# Minibinder design against diphthamide biosynthesis protein 3

A proline in a short, cysteine-bracketed loop marks this site on the target, eukaryotic diphthamide biosynthesis protein 3. The site also includes an acidic surface and an aromatic patch. All structures and binding outcomes here are computed predictions; none comes from an assay.

Target sequence: MSGNYKIETNENFNYGDLEFQFSSYKNFYDEVDIQSFEYEDGYFYFPCPCGDRFEVSLEELKDGEEIATCPSCSLIVKIIYEEDDLLEFEK

Starting binder: PSLEEIVRRAEFLVRLARRIGSPDFISFVKQQIKRMFSRYARQNPGEEHEARRIYREFFHELKALQ

Modelled complex:
Amino acid sequence: MSGNYKIETNENFNYGDLEFQFSSYKNFYDEVDIQSFEYEDGYFYFPCPCGDRFEVSLEELKDGEEIATCPSCSLIVKIIYEEDDLLEFEK
Amino acid sequence: PSLEEIVRRAEFLVRLARRIGSPDFISFVKQQIKRMFSRYARQNPGEEHEARRIYREFFHELKALQ
Repeated sequence: MSGNYKIETNENFNYGDLEFQFSSYKNFYDEVDIQSFEYEDGYFYFPCPCGDRFEVSLEELKDGEEIATCPSCSLIVKIIYEEDDLLEFEK
Repeated sequence: PSLEEIVRRAEFLVRLARRIGSPDFISFVKQQIKRMFSRYARQNPGEEHEARRIYREFFHELKALQ
């Protein structure tokens, strides 16, 4: 039977799902140019194979973010852009 | 889960990221928190603006850790 582990010993994050997700969190499904995303109300969207959409905000990109995430699955895409590309969306 | 539950989970993840301090782990936590709030917003369209507003608070907090 499983022993009574001390939670505080070495479990800085004690969710099994988190540990697995962290080990694979940079496995991009695709790399997509920013011009292929749809821009709507501060967010960039791109279709996900699961039927939902990858999303990333303009604010996140201005802070150096390169990853768009899907809210319904674990897939991610890398958004390809230069800082100058963001100027057309700043209004 | 309720929005309150998601906030509690996000608060836990931020404490974990602050404690571990690894840039890779902080980036991973940003992804997880983003996904939790986006998923909630997708499942609860009437609360989308509130969920995105709260997410932005966590985003700035995590940015400050880096």

The binder's second helix reaches the target's Phe22, Tyr25 and that proline, Pro71, while its third faces target Glu60 and Asp63. All mutations are in the binder. Each mutant is built on and compared with the running best, initially the starting design, and its mutations are dropped unless stated otherwise.

## p.Arg56Lys

Predicted binding is essentially unchanged by p.Arg56Lys. On helix 3, arginine only grazes target Glu59, whereas lysine forms a salt bridge with it. Competition from water may limit that bridge's value.

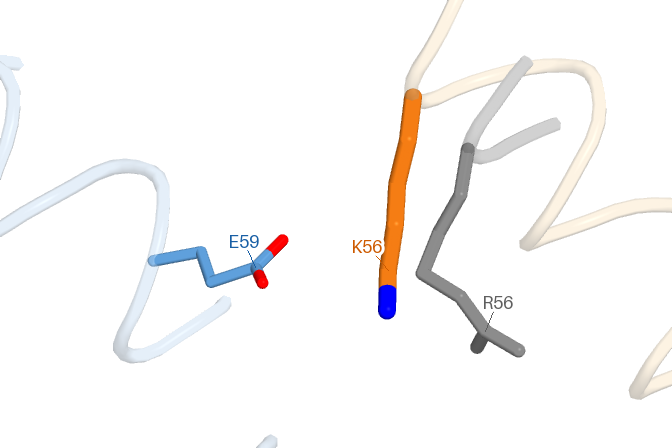
The p.Arg56Lys site, with the old side chain gray, the new one orange and target Glu59 blue. These views use one predicted model apiece and draw its polar contacts as dashes; only those that persist from model to model count as bonds in the text.

## p.Ile20Leu + p.Arg56Ala

This mutant comes out about level in the prediction. Neither isoleucine nor leucine at helix 1 position 20 keeps contact with the target, and alanine gives up only a marginal approach to target Glu59.

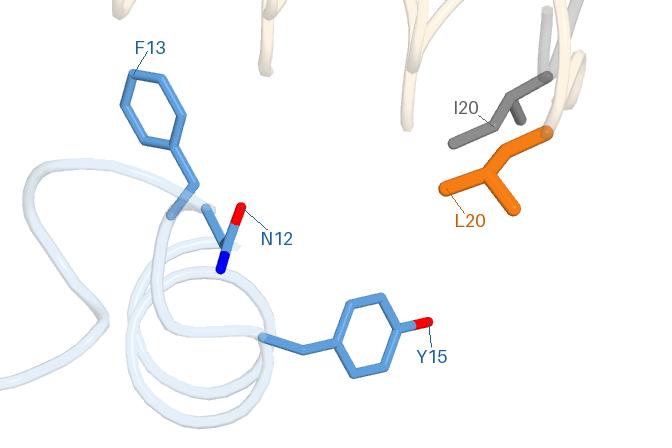
The p.Ile20Leu site with target Asn12, Phe13 and Tyr15.

## p.Arg19Leu + p.Lys34Glu

Predicted affinity is much lower. Binder Arg19, on helix 1, has no lasting contact, but Lys34, on helix 2, pairs with target Glu60, hydrogen-bonds to the Glu55 backbone and rests against Thr69. The mutant cannot be placed reliably. Charge repulsion is a plausible cause, though neither mutation is tested alone.

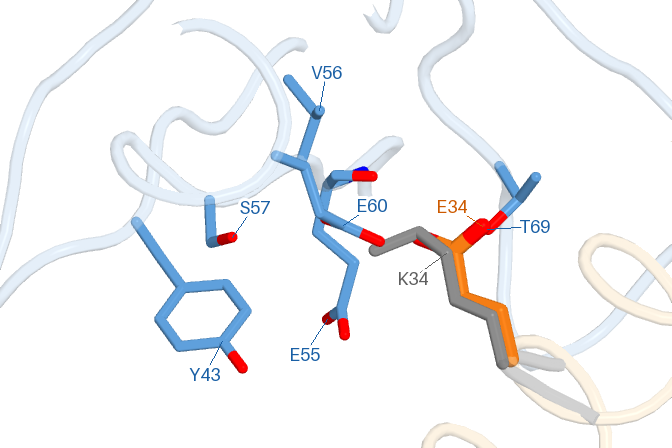
The p.Lys34Glu mutation overlaid on the earlier pose, with target Glu55, Glu60 and Thr69.

## p.Tyr55Lys + p.Phe59Arg

The calculation shows no real preference for this helix 3 pair. Aromatic contacts with target Glu60 and Asp63 give way to salt bridges, and the new lysine hydrogen-bonds to target Tyr43. Binder Lys30 loses its bridge to target Glu65, so gains and losses may cancel.

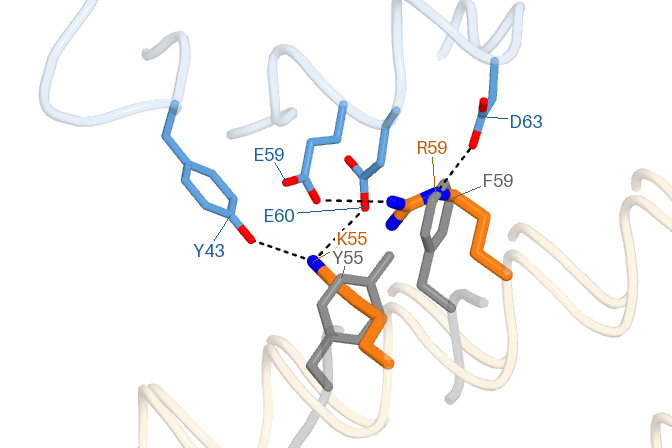
The p.Tyr55Lys + p.Phe59Arg sites with target Tyr43, Glu60 and Asp63.

## p.Asp24Glu

Lengthening this helix 2 acid leaves predicted affinity about the same. Packing against target Phe22 and a backbone hydrogen bond to target Tyr25 persist. The salt bridge to target Lys26 disappears, suggesting it contributes little.

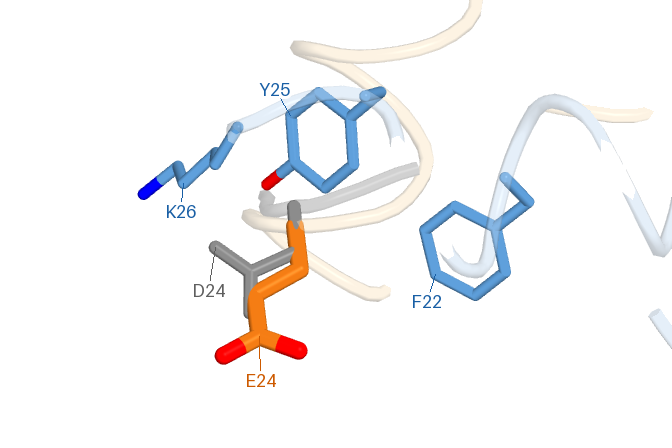
The p.Asp24Glu site with target Phe22, Tyr25 and Lys26.

## p.Ile20Tyr

With p.Ile20Tyr, predicted binding hardly moves. The larger side chain still finds no stable partner on the target, and binder Arg39 stops packing against target Pro71 at no evident cost.

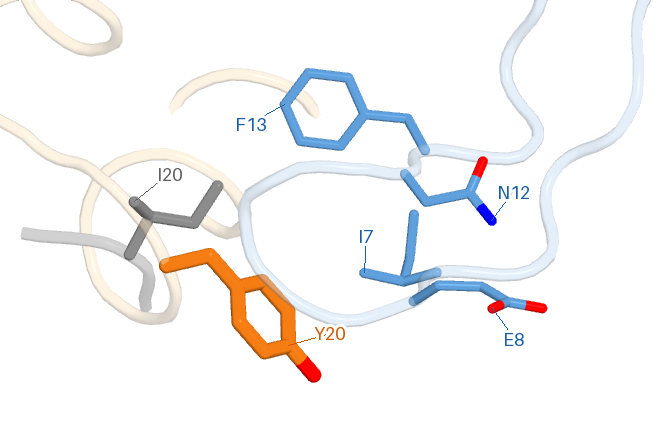
The p.Ile20Tyr site with target Ile7, Glu8, Asn12 and Phe13.

## p.Phe25His

This mutant is neither favored nor disfavored by the calculation. Both rings lie against target Phe22 from helix 2, so a smaller, more polar ring seems sufficient.

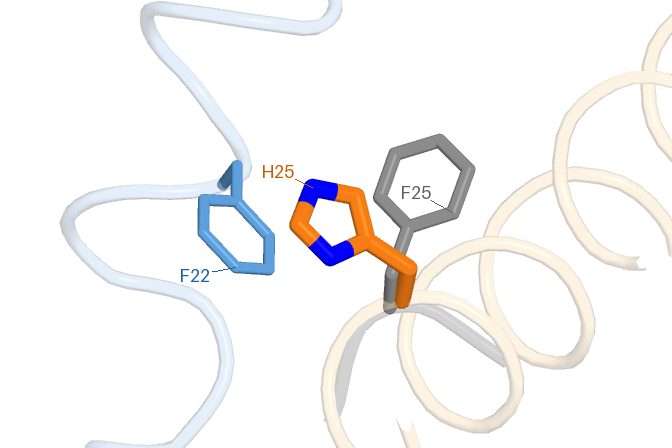
The p.Phe25His site with target Phe22, the old binder overlaid on the new pose.

## p.Lys34His + p.Tyr55Met

The pair makes a poorer predicted binder. Both original residues engage target Glu60, lysine through a salt bridge and tyrosine through a hydrogen bond. The mutant's placement is uncertain, but a mostly neutral histidine and a nonpolar methionine would probably serve that carboxylate less well.

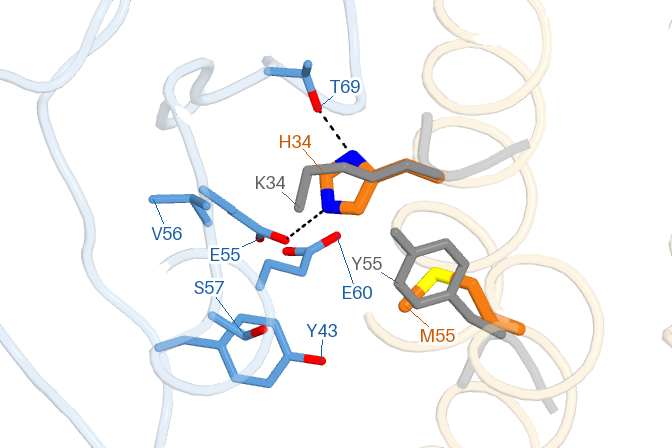
The p.Lys34His + p.Tyr55Met sites with target Glu55, Glu60 and Thr69.

## p.Arg35Lys + p.Arg42Lys

Swapping both helix 2 arginines for lysine leaves predicted binding roughly unchanged. Binder position 35 keeps its contact with target Thr69 but loses hydrogen bonds to the Cys70 and Cys73 backbone, which appear dispensable. Position 42 still pairs with target Asp52.

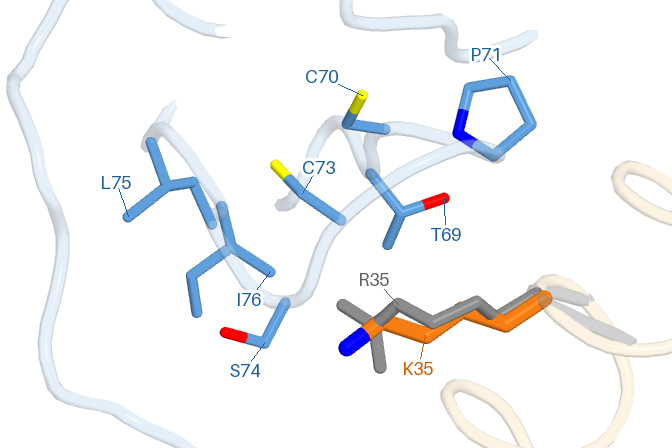
The p.Arg35Lys site with target Thr69, Cys70, Cys73 and Ser74.

## p.Leu16Met + p.Arg42Leu

Predicted affinity stays about where it was. Methionine on helix 1 newly brushes target Leu18, while leucine at 42 forfeits the bridge to target Asp52 but removes a positive charge near target Arg53. That relief, or a new hydrogen bond from binder His60 to target Glu59, may offset the loss.

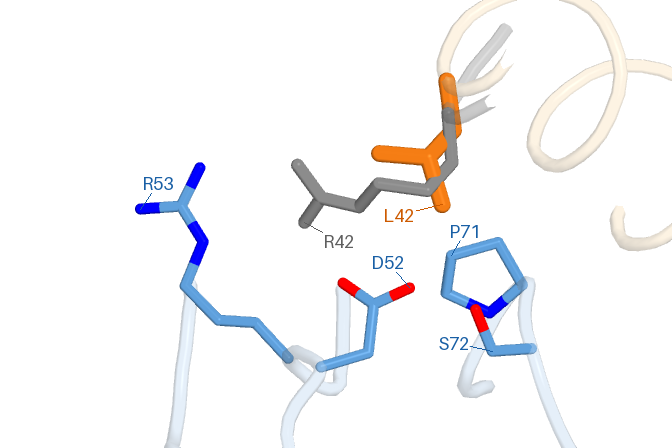
The p.Arg42Leu site with target Asp52, Arg53 and Pro71.

## p.Arg39Gln

The prediction puts p.Arg39Gln on a par with the running best. Arginine on helix 2 hydrogen-bonds to the backbone of target Pro71, which glutamine scarcely reaches. That bond appears unnecessary.

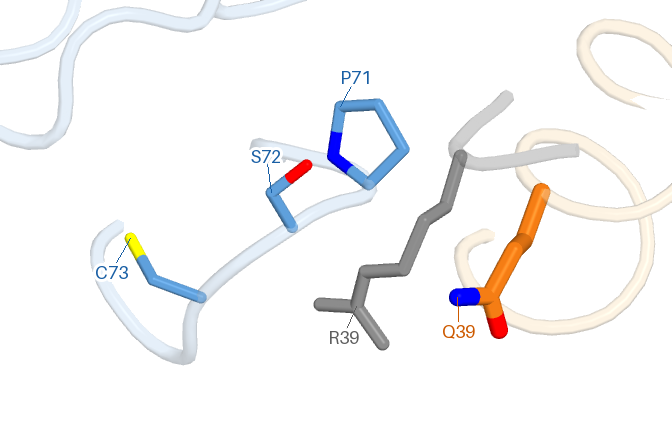
The p.Arg39Gln site with target Pro71, Ser72 and Cys73.

## p.Gln32Lys + p.Phe59Asn

Predicted binding is reduced. Binder Gln32, on helix 2, only skims target Leu18 and Gln21, whereas binder Phe59 lies against target Glu60 and Asp63. Losing a large side chain at 59 may matter, but with paired mutations and no dependable pose, the cause stays open.

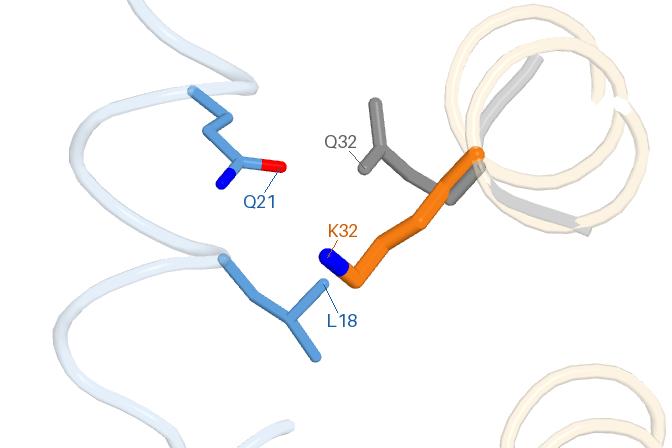
The p.Gln32Lys mutation overlaid on the earlier pose, with target Leu18 and Gln21.

## p.Gln32Arg + p.Ser38Leu

This helix 2 pair comes out ahead in the prediction and becomes the running best. Arginine turns a glancing contact with target Gln21 into a hydrogen bond. Leucine gives up serine's hydrogen bond to target Glu55 and packs against both that residue and Pro71. Longer reach and fuller nonpolar cover could each contribute, as could new hydrogen bonds elsewhere to target Tyr25 and Thr69.

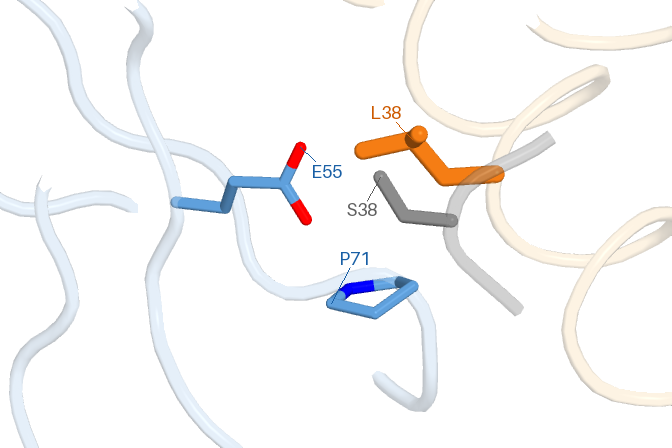
The p.Ser38Leu site with target Glu55 and Pro71.

## p.Tyr55Trp

Predicted affinity is higher with p.Tyr55Trp, which is carried forward. Tryptophan hydrogen-bonds to target Glu60 just as tyrosine does, while binder Lys63 loses its bridge to target Asp63. These contacts do not explain the gain, though the larger ring may shield the hydrogen bond better.

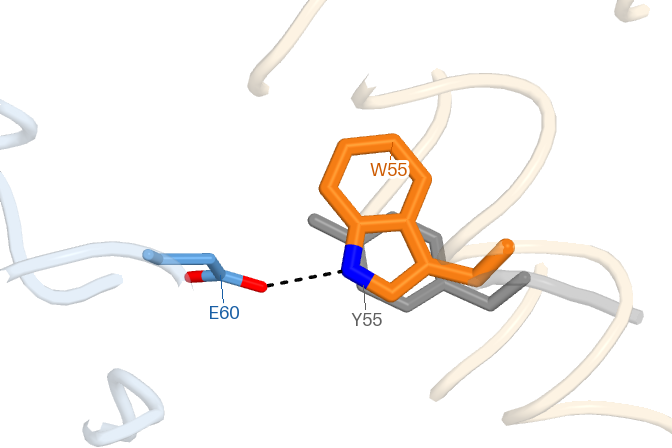
The p.Tyr55Trp site with target Glu60.

## p.Arg9Met + p.Arg39Met

The calculation favors this mutant, and both methionines are kept. On helix 1, position 9 touches target Phe13 before and after. Position 39 trades a hydrogen bond to the target Pro71 backbone for packing against that residue. Nonpolar contact may suit the proline ring, but the mutations' shares cannot be separated.

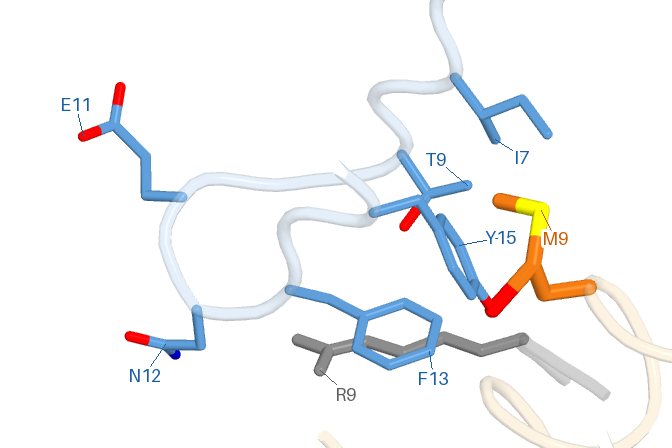
The p.Arg9Met site with target Asn12, Phe13 and Tyr15.

## p.Arg32Ala + p.Arg42Gln

This pair falls far behind in the prediction. The hydrogen bond to target Gln21 and the bridge to Asp52 both vanish, and the binder sits differently, with alanine just reaching target Phe22 and glutamine against target Tyr25 and Ser74. The arginines may together help set its orientation.

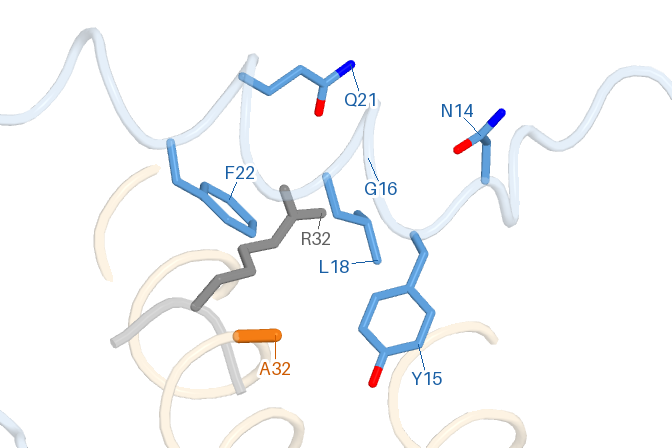
The p.Arg32Ala site with target Leu18, Gln21 and Phe22.

## p.Gln31Phe + p.Phe59Tyr

Predicted binding is improved, and this mutant becomes the running best. On helix 2, phenylalanine loses glutamine's hydrogen bond to target Thr69 but extends its packing from Tyr25 and Ile67 to Ile76, a hydrophobic group suited to a ring. Tyrosine stays against target Glu60 and adds a hydrogen bond to Asp63. Either may help, and the pose also shifts, separating binder Met9 from target Phe13.

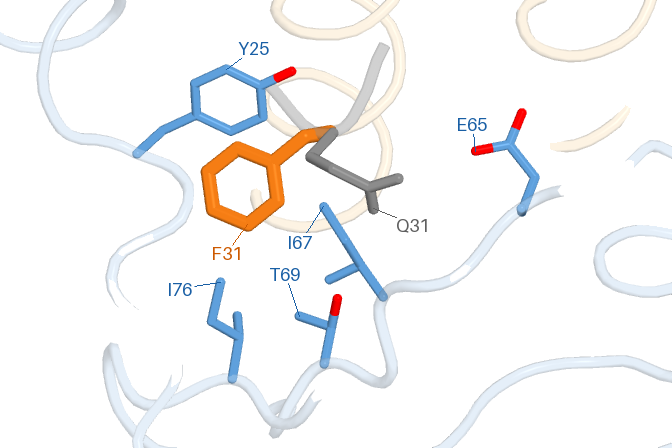
The p.Gln31Phe site with target Tyr25, Ile67 and Ile76.

## p.Arg19Phe + p.Lys34Leu

The calculation strongly disfavors this pair and yields no reliable placement. Binder Arg19 has no persistent contact to lose, whereas leucine cannot reproduce lysine's bonds to target Glu60 and the Glu55 backbone. Losing the lysine is the likelier cause, though it is not isolated.

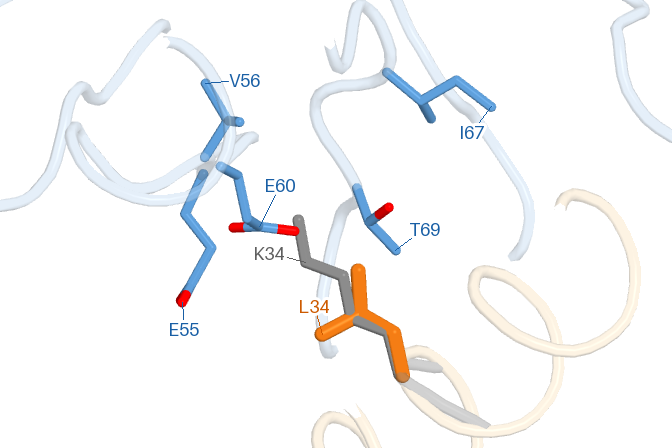
The p.Lys34Leu mutation overlaid on the earlier pose, with target Glu55, Glu60 and Thr69.

## p.Leu38Ser + p.Arg42Gln

This mutant is a much poorer predicted binder. Serine regains its hydrogen bond to target Glu55 and still touches Pro71, but offers less nonpolar surface. Glutamine replaces the salt bridge to target Asp52 with a hydrogen bond. Packing elsewhere against target Thr69 and Glu60 is partly lost, suggesting a wider loosening.

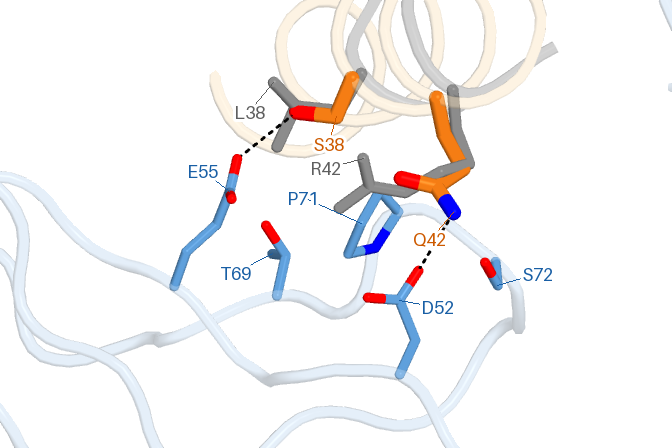
The p.Leu38Ser + p.Arg42Gln sites with target Asp52, Glu55 and Pro71.

## The resulting design

The overall best is p.Arg9Met + p.Gln31Phe + p.Gln32Arg + p.Ser38Leu + p.Arg39Met + p.Tyr55Trp + p.Phe59Tyr. Its predicted affinity is far higher than the starting design's, and its interface is modelled with confidence.

Final binder: PSLEEIVRMAEFLVRLARRIGSPDFISFVKFRIKRMFLMYARQNPGEEHEARRIWREFYHELKALQ

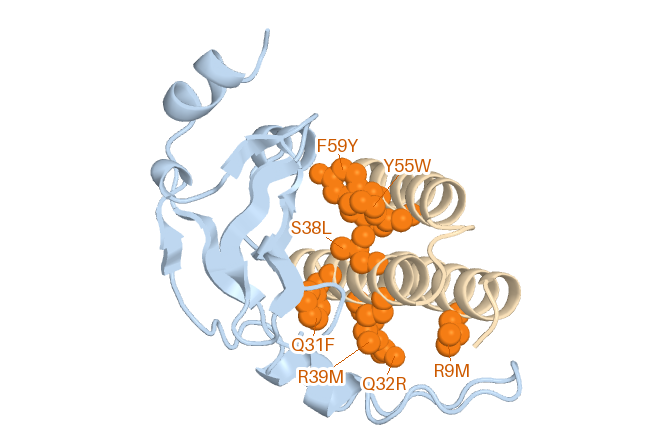
The final complex, with the target pale blue, the binder pale orange and side chains that differ from the start as orange spheres.

## What the target asks of a binder

The predictions favor a second helix that combines hydrophobic packing with long, basic side chains. Binder Phe28, never varied, lies against target Leu18, Phe22 and Tyr25. An aromatic ring at 31 covers target Tyr25, Ile67 and Ile76, and leucine at 38 covers target Pro71. Lysine at 34 engages target Glu60, while arginines at 32 and 42 reach target Gln21 and Asp52. On helix 3, the preference is for aromatics that donate hydrogen bonds: tryptophan at 55 for target Glu60 and tyrosine at 59 for target Asp63. Only the tryptophan's benefit is isolated, and the methionines at 9 and 39 keep no steady contact in the final model.

Extra salt bridges from helix 3 and changes at binder positions 20, 24 and 25 bring no predicted gain. The calculation disfavors every pair that replaces binder Lys34, as well as p.Gln32Lys + p.Phe59Asn. Although position 42 tolerates lysine or leucine in earlier pairs, the predictions argue strongly against combining glutamine there with a small side chain at 32 or 38.